# Designing a minibinder against an archaeal Archease domain-containing protein

Target, an Archease domain-containing protein from Archaea: MPYMILKDEATADVAFVVQEKNLKDIFQTSAKAVFNTLVETKSVGKTIVKELYLEETDPEKLLLKFLEEIVYIKDADNMVFSSVEISLAQGHAMILRAQLLGENIDPKKHKLKLDVKAVTLHMFRLQKKKNGWEAKFVLDI

Starting binder: GREERERRRQRLIERAFDAALAELRELRERQRGKDRDDVDHLIEGAERYLRRKRERPLNLAAARQMSYALRNGAREFGDRLAQLARRFEEAMAQ

Modelled complex:
């Protein structure tokens, strides 16, 4: 997993640094970090697909919205996820199409870990780097 | 639980969204740069939840997620946002 966990044990927060060569992989790996925070993803089947369509002119805002939508769907639809399929296209705005693959939470089947309440705004960053991209974000648990 | 109590809860949640938008729009005007972007994000989130009621009626998940976002935002923008979050929480408890 091309991300590192920067855990602050003094608070109920989990921090991540994600480094990838391209934006599609930033989105994919960031989503997987959220999935893995919620549950051991090996225990999660792919029986339900949730489709997302998001637009933003700023890729940082698009990534933030994407991660927040994952948290919303988890809560609203009582789901956990094991994988995601992502398409990014650049036009006037950047367009994300994603398919989240998972299933309804079943505590007898799923090895649940930490619930995620929110993505913290003030620490959210997506930066172009010399050899790729770097995302930094914090999950409120 | 009765239908009348559920309708009251829905009205209180809608009023909480309206109050949050009014306060966030005022706060936005006093912010610049990243802080303004963060407030804009909260505004857009609230607007998105309100638009969804045509496809997915305002539910407890939308109210809960907005409350979490406001409490998280309070870390940066102060107790006023926590007060807004509490309004959602009180509405959900009806």
């Amino acid at each position: 997993m091309p991300y590192m966990i920067l855990k602050d044990e003094a608070t109920a927060d989990v921090a991540f640094v994600v480094q990838e060569k391209n934006l599609k992989d930033i989105f994919q790996t960031s989503a997987k970090a959220v999935f893995n925070t919620l549950v051991e993803t090996k225990s999660v089947g792919k029986t339900i697909v949730k489709e997302l369509y998001l637009e933003e002119t700023d890729p940082e805002k698009l990534l933030l919205k994407f991660l927040e939508e994952i948290v919303y769907i988890k809560d609203a639809d009582n789901m956990v996820f094991s994988s995601v399929e992502i398409s990014l296209a650049q036009g006037h705005a950047m367009i994300l199409r994603a398919q989240l693959l998972g299933e309804n939470i079943d505590p007898k089947k799923h090895k649940l870990k930490l619930d995620v309440k929110a993505v913290t705004l003030h620490m959210f960053r997506l930066q172009k780097k010399k050899n790729g991209w770097e995302a930094k974000f914090v999950l409120d648990i | 639980g009765r239908e009348e109590r559920e309708r009251r809860r829905q009205r209180l949640i809608e009023r909480a969204f309206d109050a949050a938008l009014a306060e966030l729009r005022e706060l936005r005007e006093r912010q610049r740069g990243k802080d303004r972007d963060d407030v804009d994000h909260l505004i857009e989130g609230a607007e998105r939840y309100l638009r969804r009621k045509r496809e997915r009626p305002l539910n407890l998940a939308a109210a809960r997620q907005m409350s979490y976002a406001l409490r998280n935002g309070a870390r940066e923008f102060g107790d006023r946002l926590a007060q807004l979050a509490r309004r959602f929480e009180e509405a959900m408890a009806q």

All structures and binding effects here are model predictions, and experiments might show something different.

## 1. H41->E/E76->R

Introduced into the binder, H41->E/E76->R gives a predicted affinity that is severely compromised. In the starting design, helix 2's H41 packs on target L64, E68 and L121 and hydrogen-bonds to E68, while helix 3's E76 rests on target H122. The variant has no reliable pose. Placing a glutamate beside the target's acidic E68 is a plausible cause.

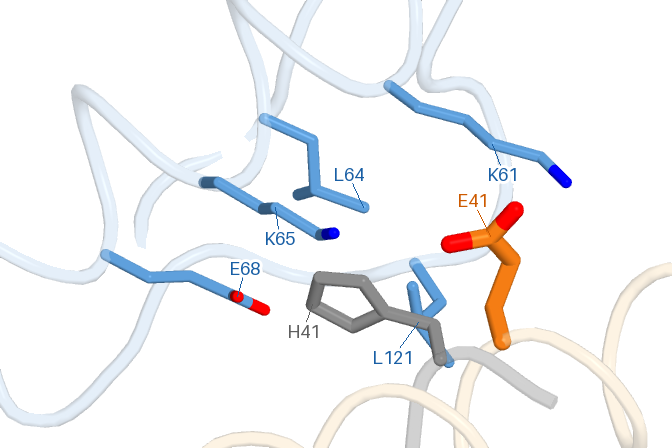
H41->E near target L64, E68 and L121, with the old side chain gray, the new one orange and target residues blue. Throughout, dashed lines are the polar contacts of just the one model drawn; only those that persist from model to model count as bonds in the text.

## 2. E44->H/Y68->W

Versus the incumbent, E44->H/Y68->W is probably a much weaker binder. Binder E44, on helix 2, forms a salt bridge with target K65 despite the nearby acidic E56; binder Y68, on helix 3, packs on target K117. The variant cannot be placed confidently, so lost charge pairing and added bulk both remain suspects.

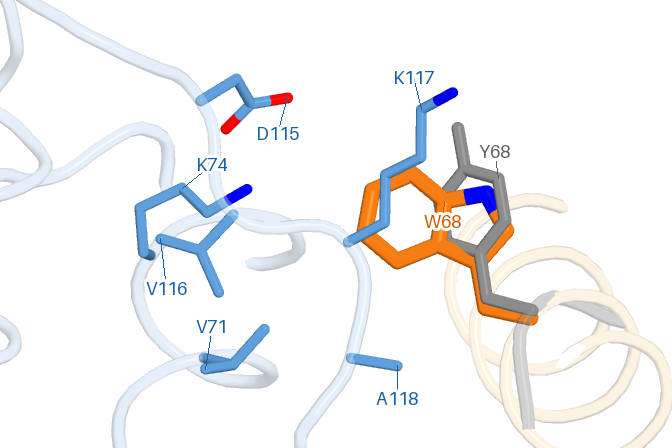
Y68->W laid onto the earlier pose, near target V71, K74 and K117.

## 3. G45->L/Y68->D

When G45->L/Y68->D is applied, contact with the target should strengthen, and this design becomes the incumbent. Glycine makes no steady contact, whereas leucine grazes target E68 and generally suits a helix better. Binder D68 still packs on target K117, now with a complementary charge. Elsewhere, binder R48 gains a salt bridge with target E68, while R64 loses one with target D75. Either replacement could account for the gain.

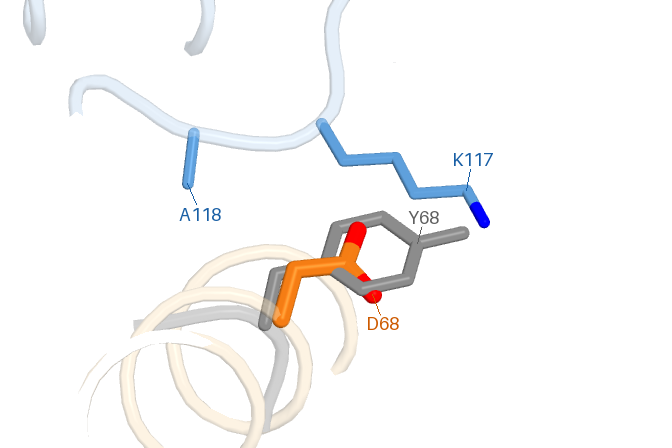
Y68->D beside target K117 and A118.

## 4. R52->H/D68->R

The modelled grip of the R52->H/D68->R variant loosens. On helix 2, R52 forms a salt bridge with target E69 and packs on Y72; the shorter histidine does neither. Binder R68 keeps its packing on target K117 and adds a salt bridge with D140. That new pair apparently cannot make up for the losses.

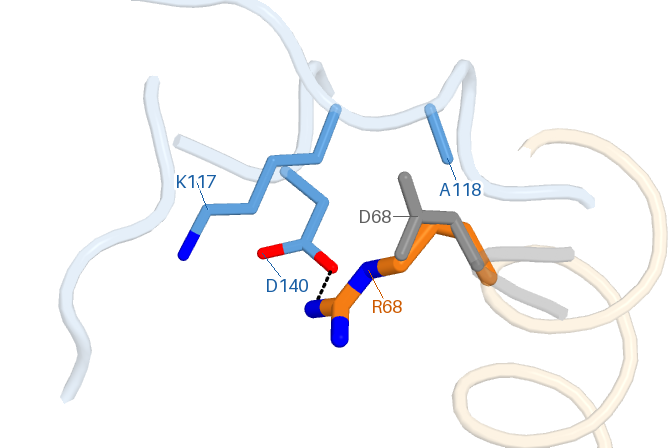
D68->R near target K117, A118 and D140.

## 5. E44->N/R75->D

Predicted binding under E44->N/R75->D is heavily impaired. Binder R75, on helix 3, bridges two acidic residues on the target's strands, D13 and D140. Aspartate loses both bridges and brings the wrong charge, which is the likelier explanation. Binder N44 makes no steady contact, so it merely sheds an awkward closeness to target E56.

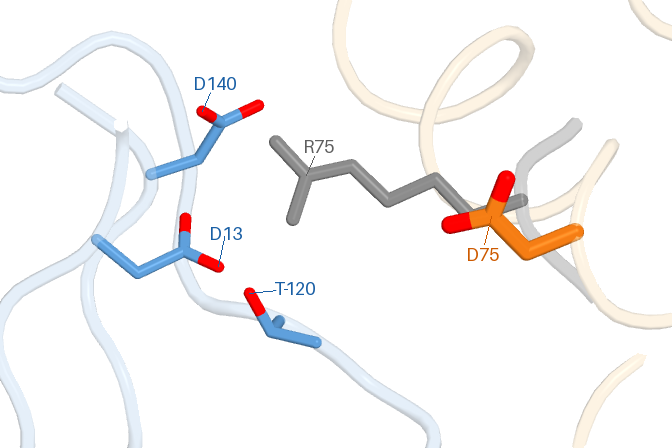
R75->D near target D13, T120 and D140.

## 6. E44->D/E76->Q

With E44->D/E76->Q, the computed affinity is about conserved, and the incumbent stays. Binder D44 remains near target E56 and pairs with K65. Binder Q76 packs on target H122 as glutamate does, suggesting that this contact needs no charge. A hydrogen bond from binder N59 to target Y72 disappears without evident cost.

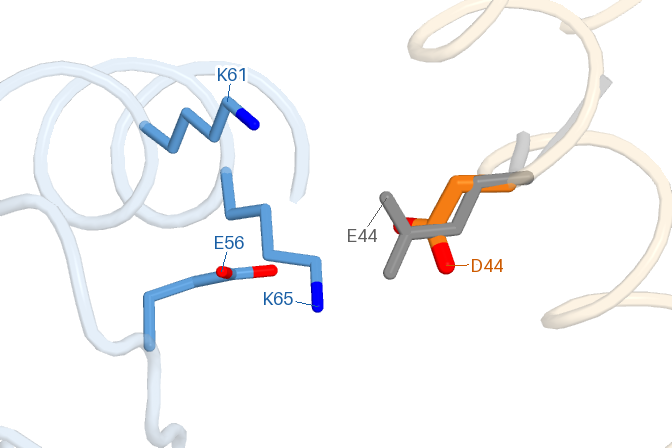
E44->D near target E56, K61 and K65.

## 7. D38->L/N59->V

Against the incumbent, D38->L/N59->V is probably by far the weaker binder. Helix 2's D38 packs on target L121, and leucine extends this to H122, but binder E76 loses its own contact with H122. In the binder's loop, valine cannot make N59's hydrogen bond to target Y72. Design 6 tolerates losing that bond, so it alone hardly explains the drop.

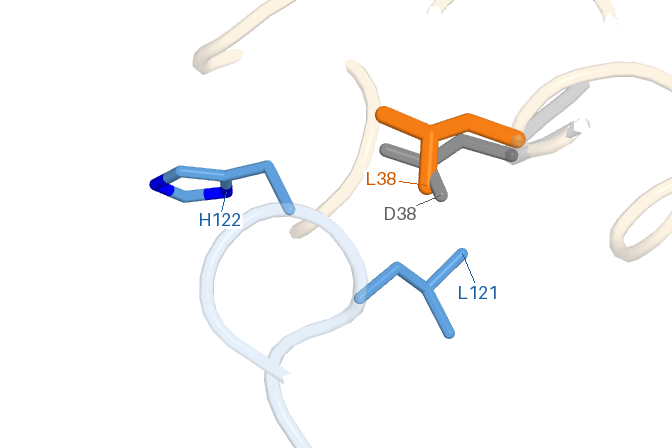
D38->L beside target L121 and H122.

## 8. K34->R/E76->Q

Once K34->R/E76->Q is applied, the hold on the target should strengthen, making this the incumbent. On helix 2, K34 hydrogen-bonds to the backbone of target L121 and packs on H122. Arginine instead bonds to the backbone of target F124, forms a salt bridge with E60 and packs on R125 despite their like charges. Binder Q76 keeps the H122 contact. Arginine's broader bonding capacity may be what helps, though it is not tested alone.

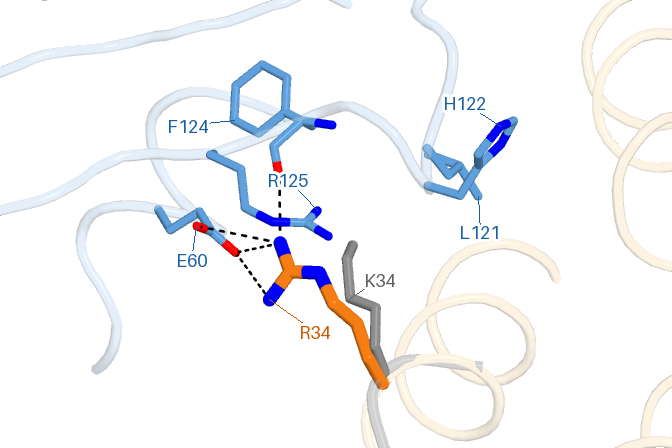
K34->R among target E60, L121, H122, F124 and R125.

## 9. M66->Y/N72->S

The predicted grip of the M66->Y/N72->S variant slackens. Both positions lie on helix 3. Binder N72 packs on target T120 and hydrogen-bonds to T120 and D140; serine keeps only the D140 bond. Neither residue at binder position 66 steadily touches the target, yet binder N59 and A61 lose contact with target Y72, so an indirect effect is possible.

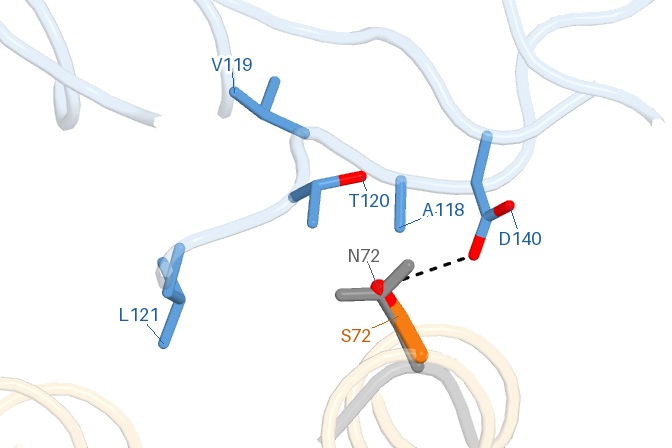
N72->S near target A118, T120 and D140.

## 10. K53->L/N72->S

Binding under K53->L/N72->S is predicted to improve, and both replacements enter the incumbent. Binder position 53, on helix 2, makes no steady contact before or after, and S72 only brushes target A118, T120 and D140. These contacts do not explain the gain. Elsewhere, binder L45 settles onto target E68 and R64 regains its salt bridge with target D75, perhaps through a subtle adjustment of the helices.

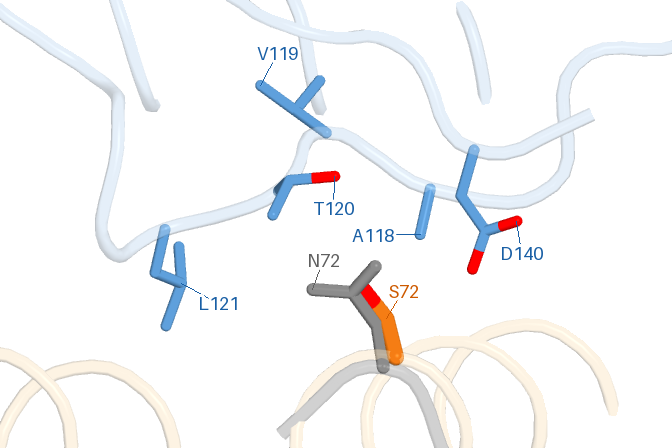
N72->S beside target A118, T120, L121 and D140.

## 11. L45->H/A62->W

Introducing L45->H/A62->W sharply compromises the predicted affinity. Binder H45 keeps leucine's packing on target E68 and adds a hydrogen bond. On helix 3, tryptophan packs on target Y72, which alanine only skims. However, binder R52 loses both target E69 and Y72, suggesting that the large ring displaces a more valuable partner.

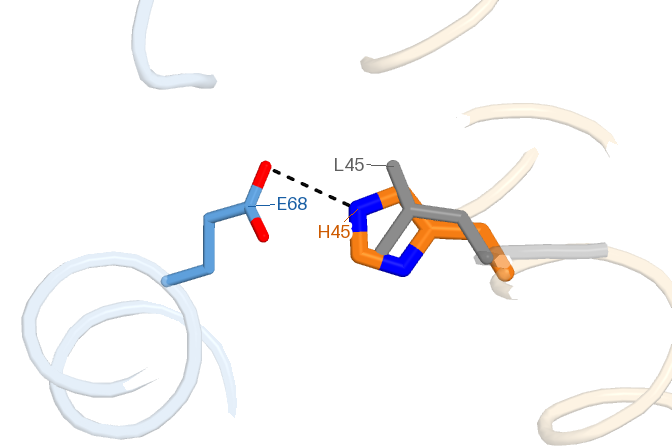
L45->H beside target E68.

## 12. E23->Y/S72->N

Versus the incumbent, E23->Y/S72->N is probably an equally good binder, and it is not carried forward. Binder position 23, on helix 1, has no steady contact either way. Restoring N72 brings packing on target A118 and T120 and hydrogen bonds to T120 and D140. These seem to add little, which shifts suspicion in design 9 toward M66->Y and credit in design 10 toward K53->L.

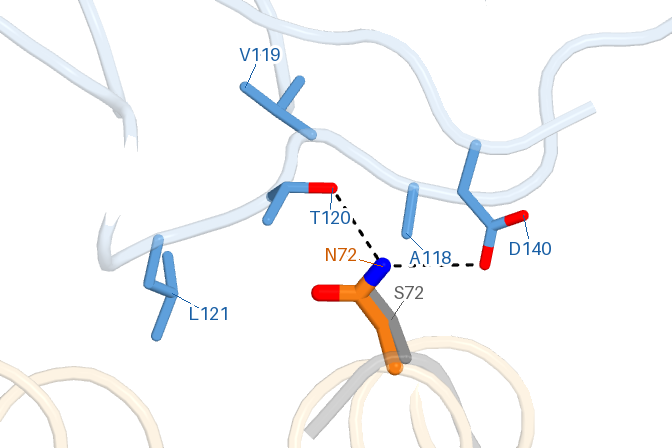
S72->N near target A118, T120 and D140.

## 13. L45->Q/R64->K

When L45->Q/R64->K is applied, binding should persist essentially unchanged, so the incumbent stands. Binder Q45 trades packing on target E68 for a hydrogen bond. On helix 3, K64 retains arginine's salt bridge with target D75, though it sits near the positive K74. Both sites appear to accept another way of engaging the same partner.

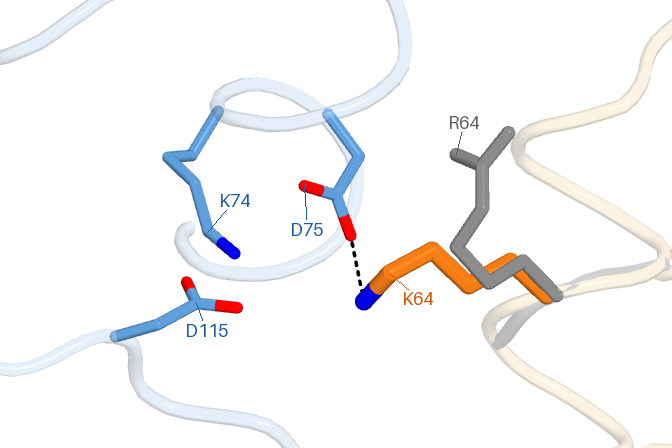
R64->K near target K74, D75 and D115.

## 14. L42->K/A61->F

The computed grip of the L42->K/A61->F variant loosens drastically. In the incumbent, helix 2's L42 packs on target L121, and helix 3's A61 fits against target D75 and A76. No dependable pose emerges for the variant. A charge against a hydrophobic partner, or a ring in an alanine-sized space, could each be responsible.

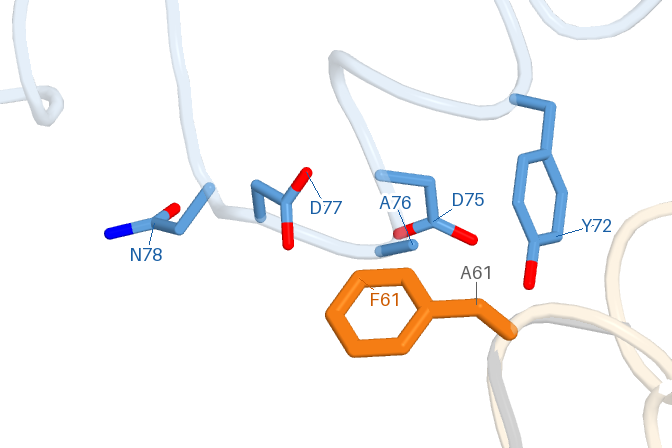
A61->F laid onto the earlier pose, near target Y72, D75 and A76.

## 15. L42->I/D68->L

Predicted binding under L42->I/D68->L is roughly preserved, and the incumbent remains. Isoleucine takes over leucine's hydrophobic contact with target L121. Binder L68 packs on target K117 just as aspartate does, so a negative charge there looks dispensable; lysine's long hydrocarbon stem offers a surface for either.

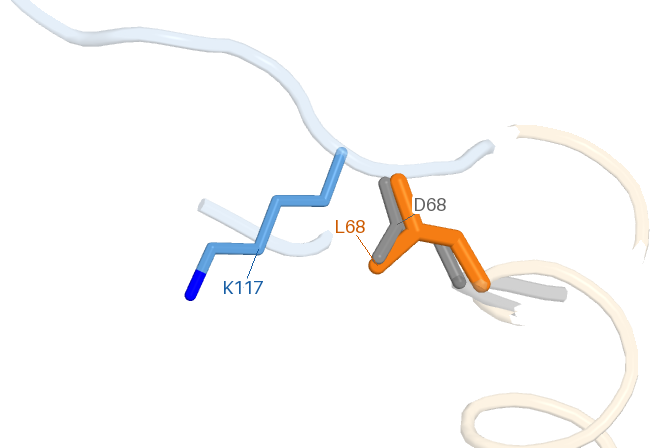
D68->L beside target K117.

## 16. R48->A/A69->S

Introduced into the incumbent, R48->A/A69->S gives a far poorer predicted affinity. On helix 2, R48 packs on target K65, despite their like charges, and forms a salt bridge with E69. Alanine reaches neither. On helix 3, S69 loses alanine's faint contact with target A118. The pose shifts and contacts loosen along the target's helix, suggesting that R48 helps anchor the binder.

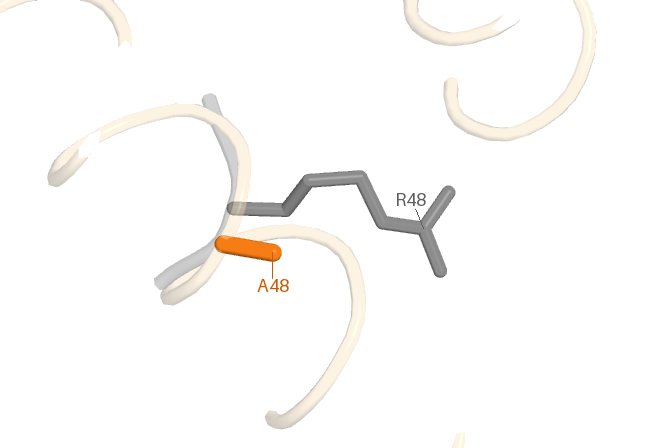
R48->A with the old binder laid onto the new pose, and no target residue close enough to draw.

## 17. H41->R/Q76->V

Compared with the incumbent, H41->R/Q76->V is probably the weaker binder. Binder R41 still packs on target L64 and L121 and gains a salt bridge with E60, but gives up histidine's packing and hydrogen bond with E68. Binder V76 keeps the contact with target H122. The lost fit against E68 is the more visible explanation.

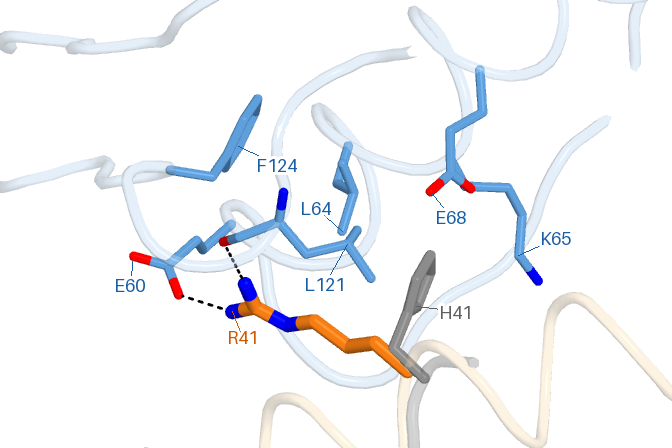
H41->R among target E60, L64, E68 and L121.

## 18. R52->G/N59->A

With R52->G/N59->A applied, contact with the target should weaken greatly. Glycine removes binder R52's salt bridge to target E69 and its packing on Y72, and may destabilize helix 2. Alanine removes binder N59's hydrogen bond to the same tyrosine. Designs 4 and 11 also lose the R52 contacts, which points toward the arginine.

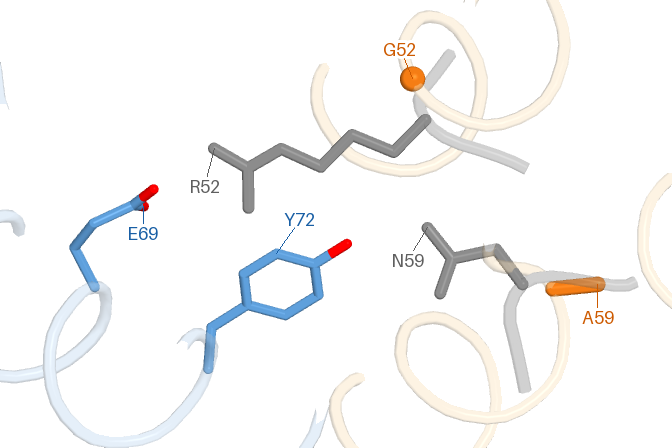
R52->G/N59->A near target E69 and Y72.

## 19. D38->E/R48->Y

The modelled grip of the D38->E/R48->Y variant loosens greatly. In the incumbent, D38 packs on target L121 and R48 engages target K65 and E69. The variant has no trustworthy pose. Tyrosine cannot reproduce the salt bridge, though the longer acid at binder position 38 may also contribute.

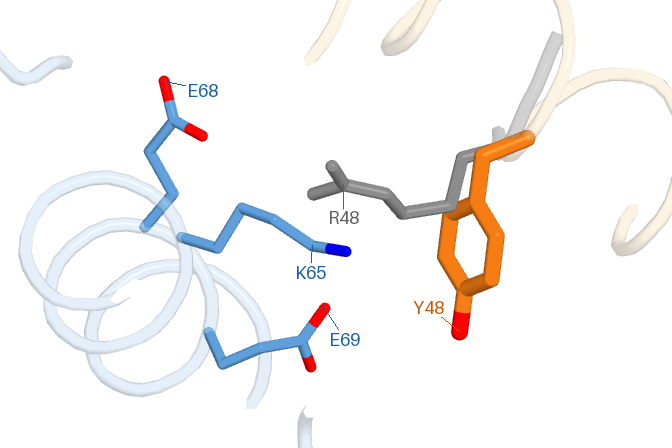
R48->Y laid onto the earlier pose, near target K65, E68 and E69.

## What this target wants from a binder

The best overall is design 10, carrying K34->R/G45->L/K53->L/Y68->D/N72->S/E76->Q. It has a confidently modelled interface and is predicted to bind far better than the start.

Final binder: GREERERRRQRLIERAFDAALAELRELRERQRGRDRDDVDHLIELAERYLRRLRERPLNLAAARQMSDALRSGARQFGDRLAQLARRFEEAMAQ

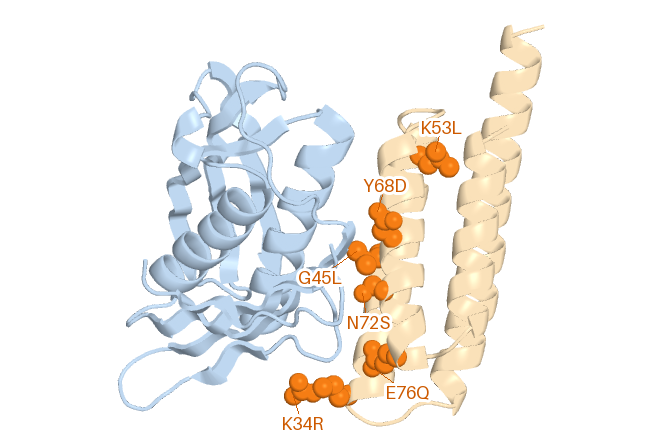
The final complex, with the target pale blue, the binder pale orange and side chains that differ from the start as orange spheres.

Replacements always come in pairs here, so single-position preferences are inferences. The predictions favor binder arginines facing the target's acids: R48 and R52 at E69, with R52 also packing on Y72, and R75 at D13 and D140. Either arginine or lysine serves at binder position 64, opposite target D75.

Around target L121, they favor binder D38, leucine or isoleucine at 42, and H41, which also engages target L64 and E68. Arginine appears useful at binder position 34, as does leucine or glutamine at 45 and leucine at 53, away from the interface. There is more freedom at binder positions 68 (aspartate or leucine), 72 (serine or asparagine) and 76 (glutamate or glutamine).

The predictions discourage removing the anchoring arginines, facing target acids with more acids, and putting large rings at binder positions 61 and 62. Added contacts seem to count for little when they displace established ones.